User: I have a nanobody designed against 3-demethylubiquinone-9 3-methyltransferase. How does it sit on its target?

Target: MDSARVHNFTFNEAISFMVHCEMQEEIDYYWGKLSADPKAEQCGWLKDKYGLSWQIVPTVMEEMLRDRDKKRLARVTEAFLKMKKFDIEVLKKAYKGESGA

Starting nanobody: QVQLVESGGGLVQAGGSLRLSCAASGRTSSIKFMGWFRQAPGKEREIVGAIDWNSDNTYYADSVRGRVTISRDYAQNTVYLQMNSLKPEDTAVYYCAALVLPPSSSGSFSEIFDYWGQGTQVTVSS

Modelled complex:
């Protein structure tokens, strides 16, 4: 994933379905239910057993990515680029400038 | 719980068209995604396409892309599969399926979609 994709994360026109989650428990549930190909897991994306692509996205992350503060955006971006399944607490700590768990 | 009933299957000549319907009943307010699947004799069940119930975003498998359209009638809780330019390879039992949100306590991790219809036969003759 490159920097251009970060700027368009939530407005992707790709043929995928997006699940908006408020809580980590919802992310964990849909990730476990849907993901069938470990090699496709990246930055909130997964592929199911039928070949359909999904994005499991925390609603708070969409707010973070709209922030104009370049330092906060850079920290959140660096954090999520290392993730497969999103971890809300790690994203929040990166956003605030704290070290991720 | 959600019940799904397919209809509209039948015999059609190659090159023809057919429209399948899937009527949902029960706790339909929980449905967020609907899918169409098919299973030909001796083959595994495969996805035909899917629709996000609220946004109307659709997905189509490569084998049918450009020949099918999924649409819905929200008021009647019905999803449609319009199939055009049918080929003998499209012969199969067609199933509709629903994925509910928020999570269902009865969900199975071995099945992505929570509820399934009994299927309707489509036969395409040459």
């Amino acid at each position: 994933m490159d920097s251009a994709r970060v700027h368009n994360f939530t407005f992707n026109e790709a043929i995928s379905f997006m699940v908006h989650c408020e809580m980590q428990e919802e992310i964990d549930y849909y990730w476990g239910k849907l993901s069938a190909d470990p090699k496709a897991e990246q930055c909130g994306w997964l592929k199911d057993k039928y070949g359909l692509s999904w994005q499991i996205v925390p609603t708070v992350m969409e707010e973070m990515l709209r922030d104009r503060d370049k330092k906060r955006l850079a920290r959140v971006t660096e954090a999520f680029l290392k993730m497969k399944k999103f971890d809300i607490e790690v994203l929040k700590k990166a956003y605030k400038g704290e070290s991720g768990a | 719980q959600v019940q799904l009933v397919e209809s509209g299957g039948g015999l059609v000549q190659a090159g023809g068209s057919l429209r399948l319907s899937c009527a949902a009943s029960g706790r339909t307010s929980s449905i967020k995604f609907m899918g169409w699947f098919r299973q030909a004799p001796g083959k595994e069940r495969e996805i035909v396409g899917a629709i996000d119930w609220n946004s109307d975003n659709t997905y189509y498998a490569d084998s049918v892309r450009g020949r099918v359209t999924i649409s819905r009638d929200y008021a009647q809780n019905t999803v449609y599969l319009q199939m055009n330019s049918l080929k003998p390879e499209d012969t199969a039992v067609y199933y509709c399926a629903a994925l509910v949100l928020p999570p269902s306590s009865s969900g199975s991790f071995s099945e992505i979609f929570d509820y399934w219809g009994q299927g309707t036969q489509v036969t395409v003759s040459s």

Advisor: With each chain numbered sequentially, binder Phe33 in CDR1 rests against target Phe17, Val19 and Trp54, and Ala50 and Tyr59 in CDR2 also meet that Phe17. Framework residues Phe37 and Ile47 lie against target Tyr50. CDR3 covers the target helix carrying Tyr29, Tyr30 and Leu34, and forms salt bridges with target Lys33 and Lys49.

All structures and outcomes here are computed predictions, not laboratory measurements. Each mutant is built on and compared with the template, meaning the best design so far.

User: What does E111L in CDR3 do?

Advisor: It is predicted to weaken binding. Binder Glu111 forms a salt bridge with target Lys49, and with leucine there the nanobody has no reliable placement. Leaving that lysine without its charged partner is the likely cost.

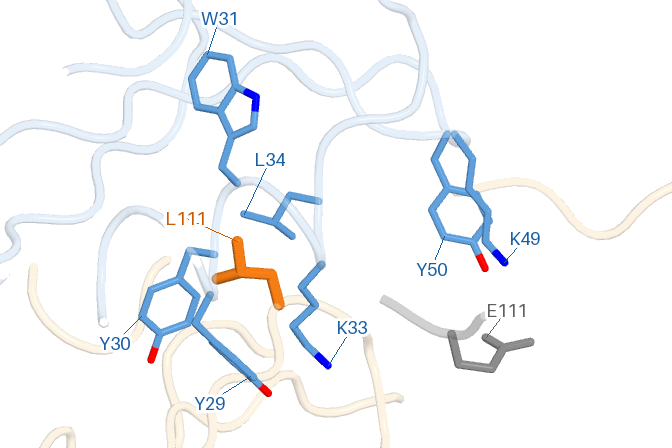
E111L overlaid on the template's pose near target Lys33, Lys49 and Tyr50, with the old side chain gray, the new one orange and target residues blue. In every panel, a dashed line is a polar contact in that particular model; a bond that most other predictions lack is treated as absent in the text.

User: And F33W in CDR1?

Advisor: This mutant is predicted to bind worse. Binder Phe33 fits against the hydrophobic strand residues Phe17, Val19 and Trp54 of the target, whereas the tryptophan version yields no dependable complex. Tryptophan is still aromatic, but its larger ring system may not fit the space.

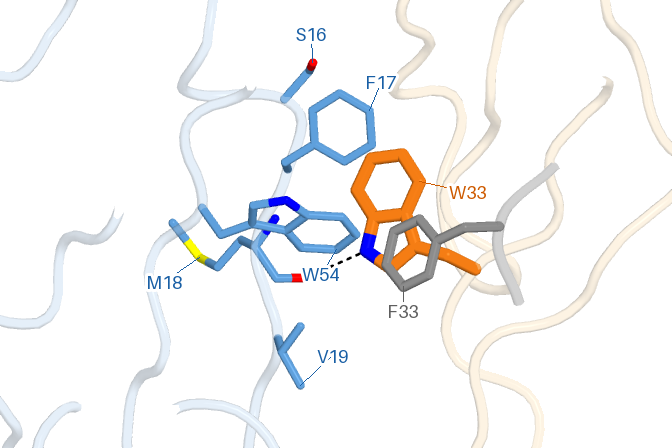
F33W beside target Phe17, Val19 and Trp54.

User: How about D114N in CDR3?

Advisor: The prediction is weaker binding. Binder Asp114 pairs with Lys33 on the target helix, and the mutant cannot be placed with any certainty. Asparagine is nearly the same size but neutral, which suggests that the charge matters.

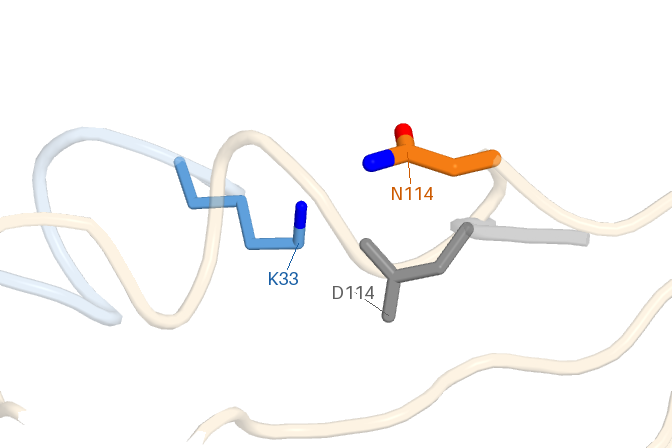
D114N overlaid on the template's pose, with target Lys33.

User: What happens with P102G in the same loop?

Advisor: It is predicted to bind worse. Binder Pro102 only grazes target Tyr30, so its contacts hardly explain why the mutant lacks a convincing pose. Proline restricts the backbone while glycine frees it, so the loop may lose a useful shape.

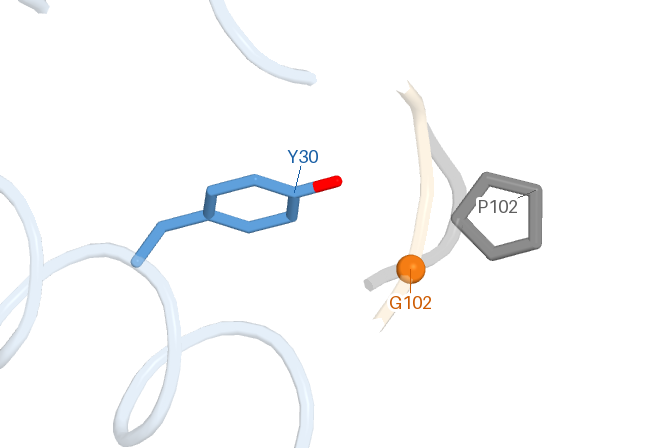
P102G near target Tyr30.

User: What about E111D?

Advisor: This substitution is predicted to strengthen binding, and it enters the template. Binder Asp111 keeps the salt bridge to target Lys49 and also lies against target Tyr50, forming a hydrogen bond with it. Binder Ile112 loses its contact with that lysine. Given the leucine result, the position seems to favor a negative charge, with the shorter side chain better placed to engage both target residues.

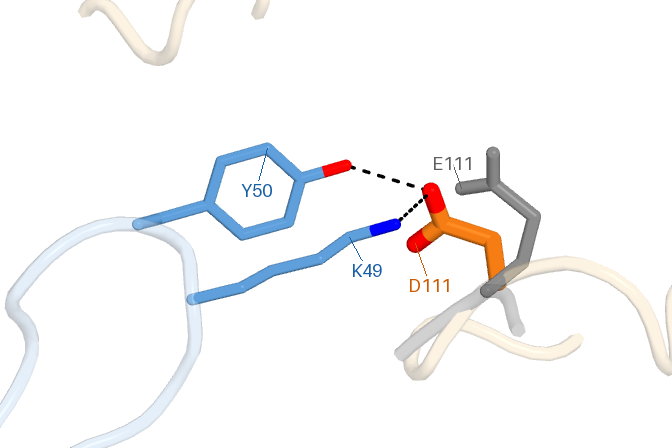
E111D with target Lys49 and Tyr50.

User: How does F33V/L99D/I112Q fare?

Advisor: It is predicted to bind far worse, with no credible arrangement on the target. In the template, binder Phe33 covers the hydrophobic strand patch, Leu99 meets target Lys33 and Trp54, and Ile112 meets target Leu34, Asp48 and Tyr50. Shrinking the first and making the others charged or polar probably strips away much of the nonpolar contact, though no single substitution can be blamed.

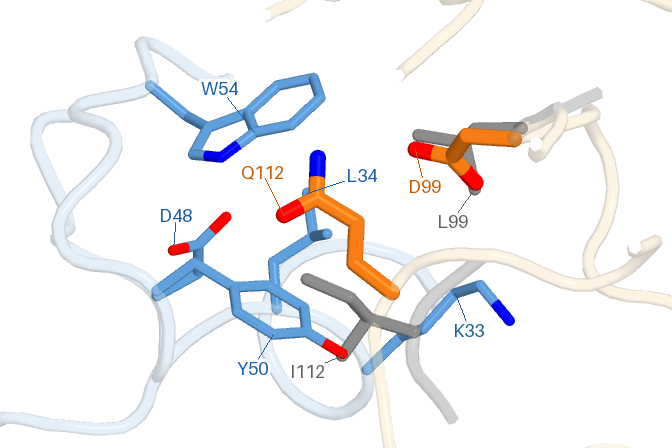
I112Q and L99D overlaid on the template's pose, with target Lys33, Leu34, Asp48, Tyr50 and Trp54.

User: And L101R in CDR3?

Advisor: Binding is predicted to weaken. Binder Leu101 sits against target Val19 and Tyr30, while arginine only brushes Tyr30. Elsewhere, binder Lys32 gains contact with target Tyr30, and binder Tyr59 trades target Leu52 for Ile15 and Ser16. Binder Ile47 and Pro103 lose target Tyr50 and Tyr30, respectively. A long, charged side chain appears ill suited to this hydrophobic spot.

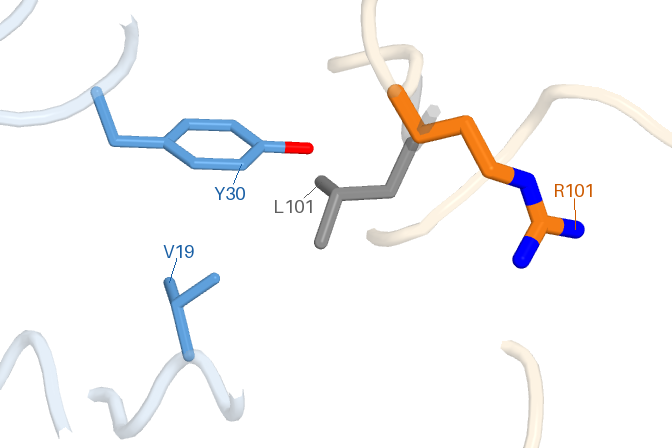
L101R beside target Val19 and Tyr30.

User: What comes of M34V/N57S/I112P?

Advisor: The mutant is predicted to bind much worse and has no trustworthy pose. In the template, binder Met34 in CDR1 makes no consistent target contact, Asn57 in CDR2 skims target Phe17, and Ile112 rests on target Leu34, Asp48 and Tyr50. The cause could lie at the interface or in the nanobody's own loop structure, and this mutant cannot separate the substitutions.

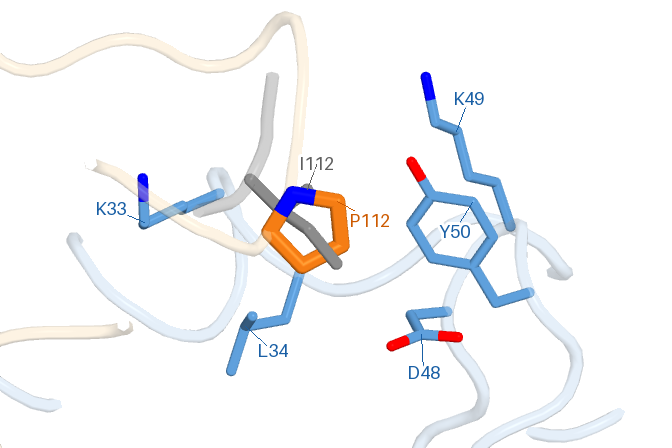
I112P among target Lys33, Leu34, Asp48, Lys49 and Tyr50.

User: And L99I/I112L/D114S, all in CDR3?

Advisor: Together they are predicted to weaken binding, and the nanobody docks differently. Binder residue 99 leaves target Lys33 and Trp54 for Phe80. Binder residue 112 leaves target Leu34, Asp48 and Tyr50 for glancing contacts with Met18, His20, Val57, Glu62 and Leu65. Binder Ser114, without the salt bridge to target Lys33, meets target Trp45 and hydrogen-bonds to Gln55. The lost charge may contribute, as D114N suggests, but it is not isolated here.

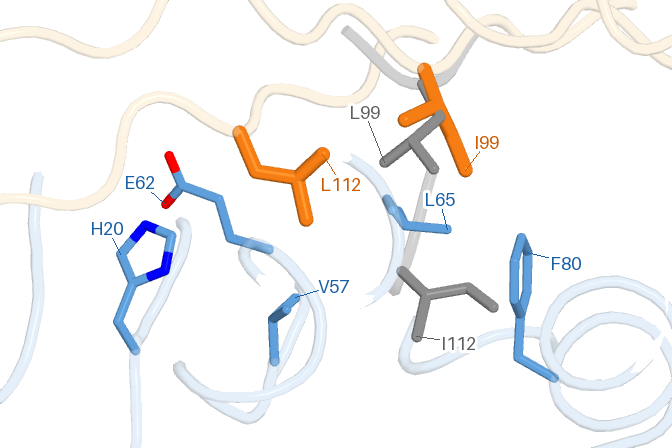
I112L and L99I with the template overlaid on the mutant's pose, near target His20, Val57, Glu62, Leu65 and Phe80.

User: What does I112P do alone?

Advisor: It is predicted to bind better, and it joins E111D in the template. Binder Pro112 keeps the contacts with target Leu34, Asp48 and Tyr50 and adds Lys49. Binder Ser108 also gains a backbone hydrogen bond to target Lys33, and binder Phe113 settles against target Trp54. Proline may hold CDR3 in a shape that fits this surface. The predicted loss with M34V/N57S/I112P therefore seems to come from the other substitutions or from the combination.

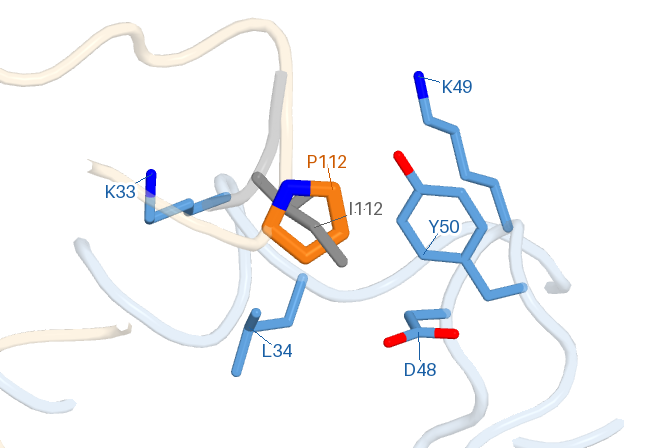
I112P with target Lys33, Leu34, Asp48, Lys49 and Tyr50.

User: How about F33K/S108D/D114E?

Advisor: This set is predicted to weaken binding greatly. Binder Lys33 retains target Phe17 but loses Val19 and Trp54. Binder Asp108 and Glu114 make no lasting contact, so the hydrogen bond and salt bridge to target Lys33 disappear.

The nanobody shifts, bringing its Leu101, Phe109 and Phe113 against target Trp54, Leu34 and Tyr50, respectively. Meanwhile its Ala50, Val100 and Leu101 lose target Phe17, Tyr30 and Val19. A charge on the hydrophobic strand patch is a plausible cause, but the other substitutions may share responsibility.

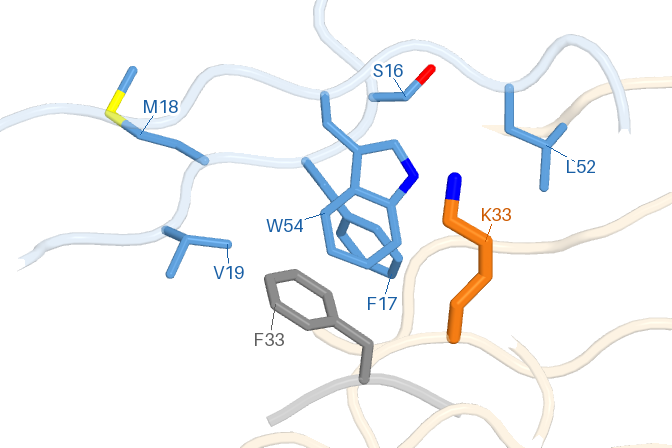
F33K near target Phe17, Val19, Leu52 and Trp54.

User: What is the effect of F109Y in CDR3?

Advisor: Stronger binding is predicted, so the template takes on Tyr109. Like phenylalanine, it lies along target Tyr29, Gly32 and Lys33, and it adds a hydrogen bond to the backbone of that lysine. The new hydroxyl may help by giving the helix backbone a polar partner.

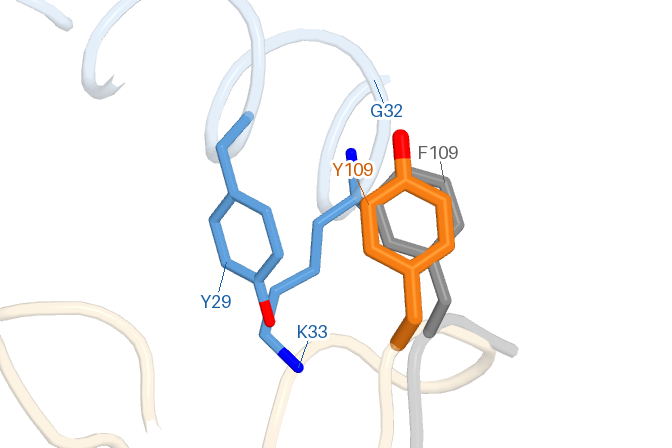
F109Y beside target Tyr29, Gly32 and Lys33.

User: And D52E in CDR2?

Advisor: Predicted binding is about the same, and the template keeps Asp52. That binder residue just reaches target Phe17, while the longer glutamate rests against it more fully. The added contact brings no clear benefit by itself.

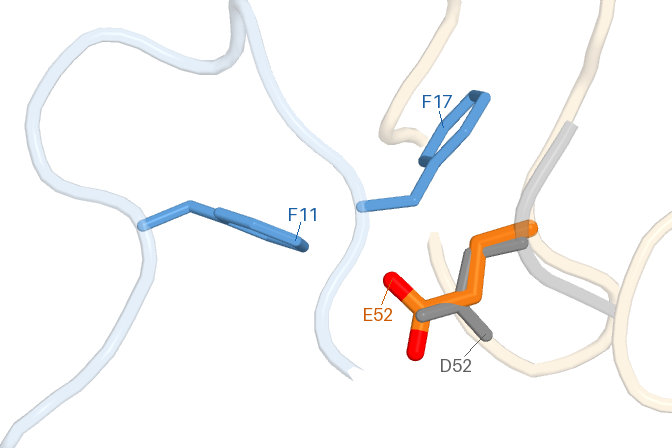
D52E with target Phe11 and Phe17.

User: What about D52E/V100E/L101V?

Advisor: This mutant is predicted to bind better and becomes the template. Binder Glu52 again makes fuller contact with target Phe17. Binder Glu100 keeps the backbone hydrogen bond that valine makes to target Tyr30, and binder Val101, hydrophobic like leucine, still meets target Val19 and Tyr30. These similar contacts do not explain the gain well. Since D52E alone is neutral, the CDR3 substitutions or the combination presumably matter.

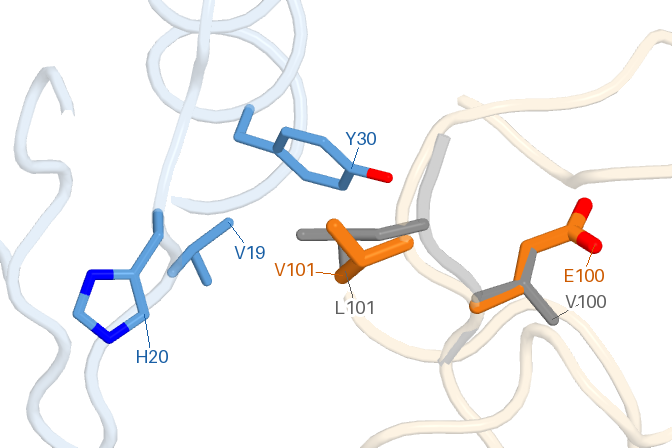
L101V and V100E near target Val19, His20 and Tyr30.

User: How does S110W in CDR3 turn out?

Advisor: It leaves predicted binding essentially unchanged and is not carried forward. Serine and tryptophan both make only faint contact with target Lys49, so this binder position probably has room for bulk but little to grip.

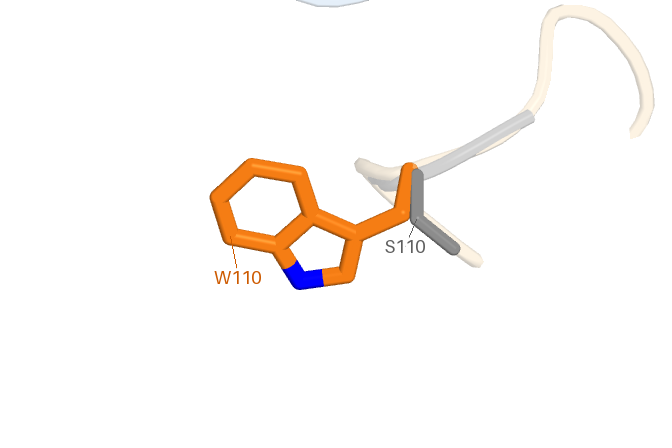
S110W, with no target residue close enough to be drawn.

User: And Y109Q?

Advisor: The mutant is predicted to bind about as well, and Tyr109 stays. In this template the binder's tyrosine lies against target Tyr29, Gly32 and Lys33, although its earlier hydrogen bond no longer appears. Glutamine keeps only the contact with Tyr29, so the ring seems dispensable here. Both side chains have a polar tip that phenylalanine lacks, which may matter, but the contacts do not settle it.

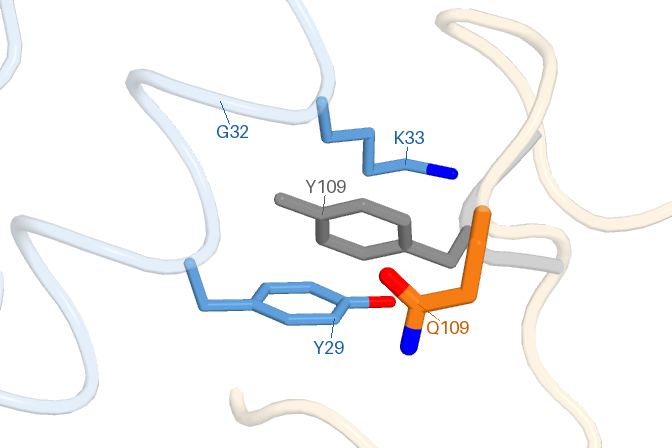
Y109Q beside target Tyr29, Gly32 and Lys33.

User: Which design is best overall?

Advisor: The one carrying D52E/V100E/L101V/F109Y/E111D/I112P. It is predicted to bind far better than the starting nanobody, with a confidently modelled interface.

Final sequence: QVQLVESGGGLVQAGGSLRLSCAASGRTSSIKFMGWFRQAPGKEREIVGAIEWNSDNTYYADSVRGRVTISRDYAQNTVYLQMNSLKPEDTAVYYCAALEVPPSSSGSYSDPFDYWGQGTQVTVSS

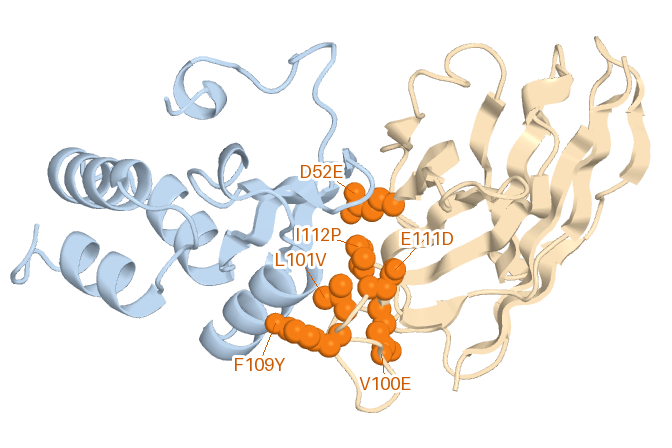
The whole final complex, with the target pale blue, the binder pale orange and side chains that differ from the start as orange spheres.

User: What does this target want from a binder?

Advisor: The predictions favor well-fitted hydrophobic cover over target Phe17, Val19, Leu52, Trp54 and Tyr30. Binder Phe33, Tyr59, Leu99, Pro103 and Phe113 supply it, along with valine or leucine at 101. They also favor short acidic side chains facing the target's lysines, with binder Asp111 at Lys49 and Asp114 at Lys33. Prolines at binder positions 102 and 112 are preferred, probably because they shape CDR3. Binder Asp111, Pro112 and framework residues including Phe37, Ile47 and Trp116 surround target Tyr50.

There is more freedom at binder position 52, which accepts either acid, at 109, which accepts tyrosine or glutamine, and at 110, which accepts serine or tryptophan. The predictions argue against removing the charge at 111 or 114, enlarging Phe33 to tryptophan, or placing arginine at 101 or glycine at 102. Small or charged residues at 33, aspartate at 99 and glutamine at 112 also look risky, though that evidence comes only from combined substitutions.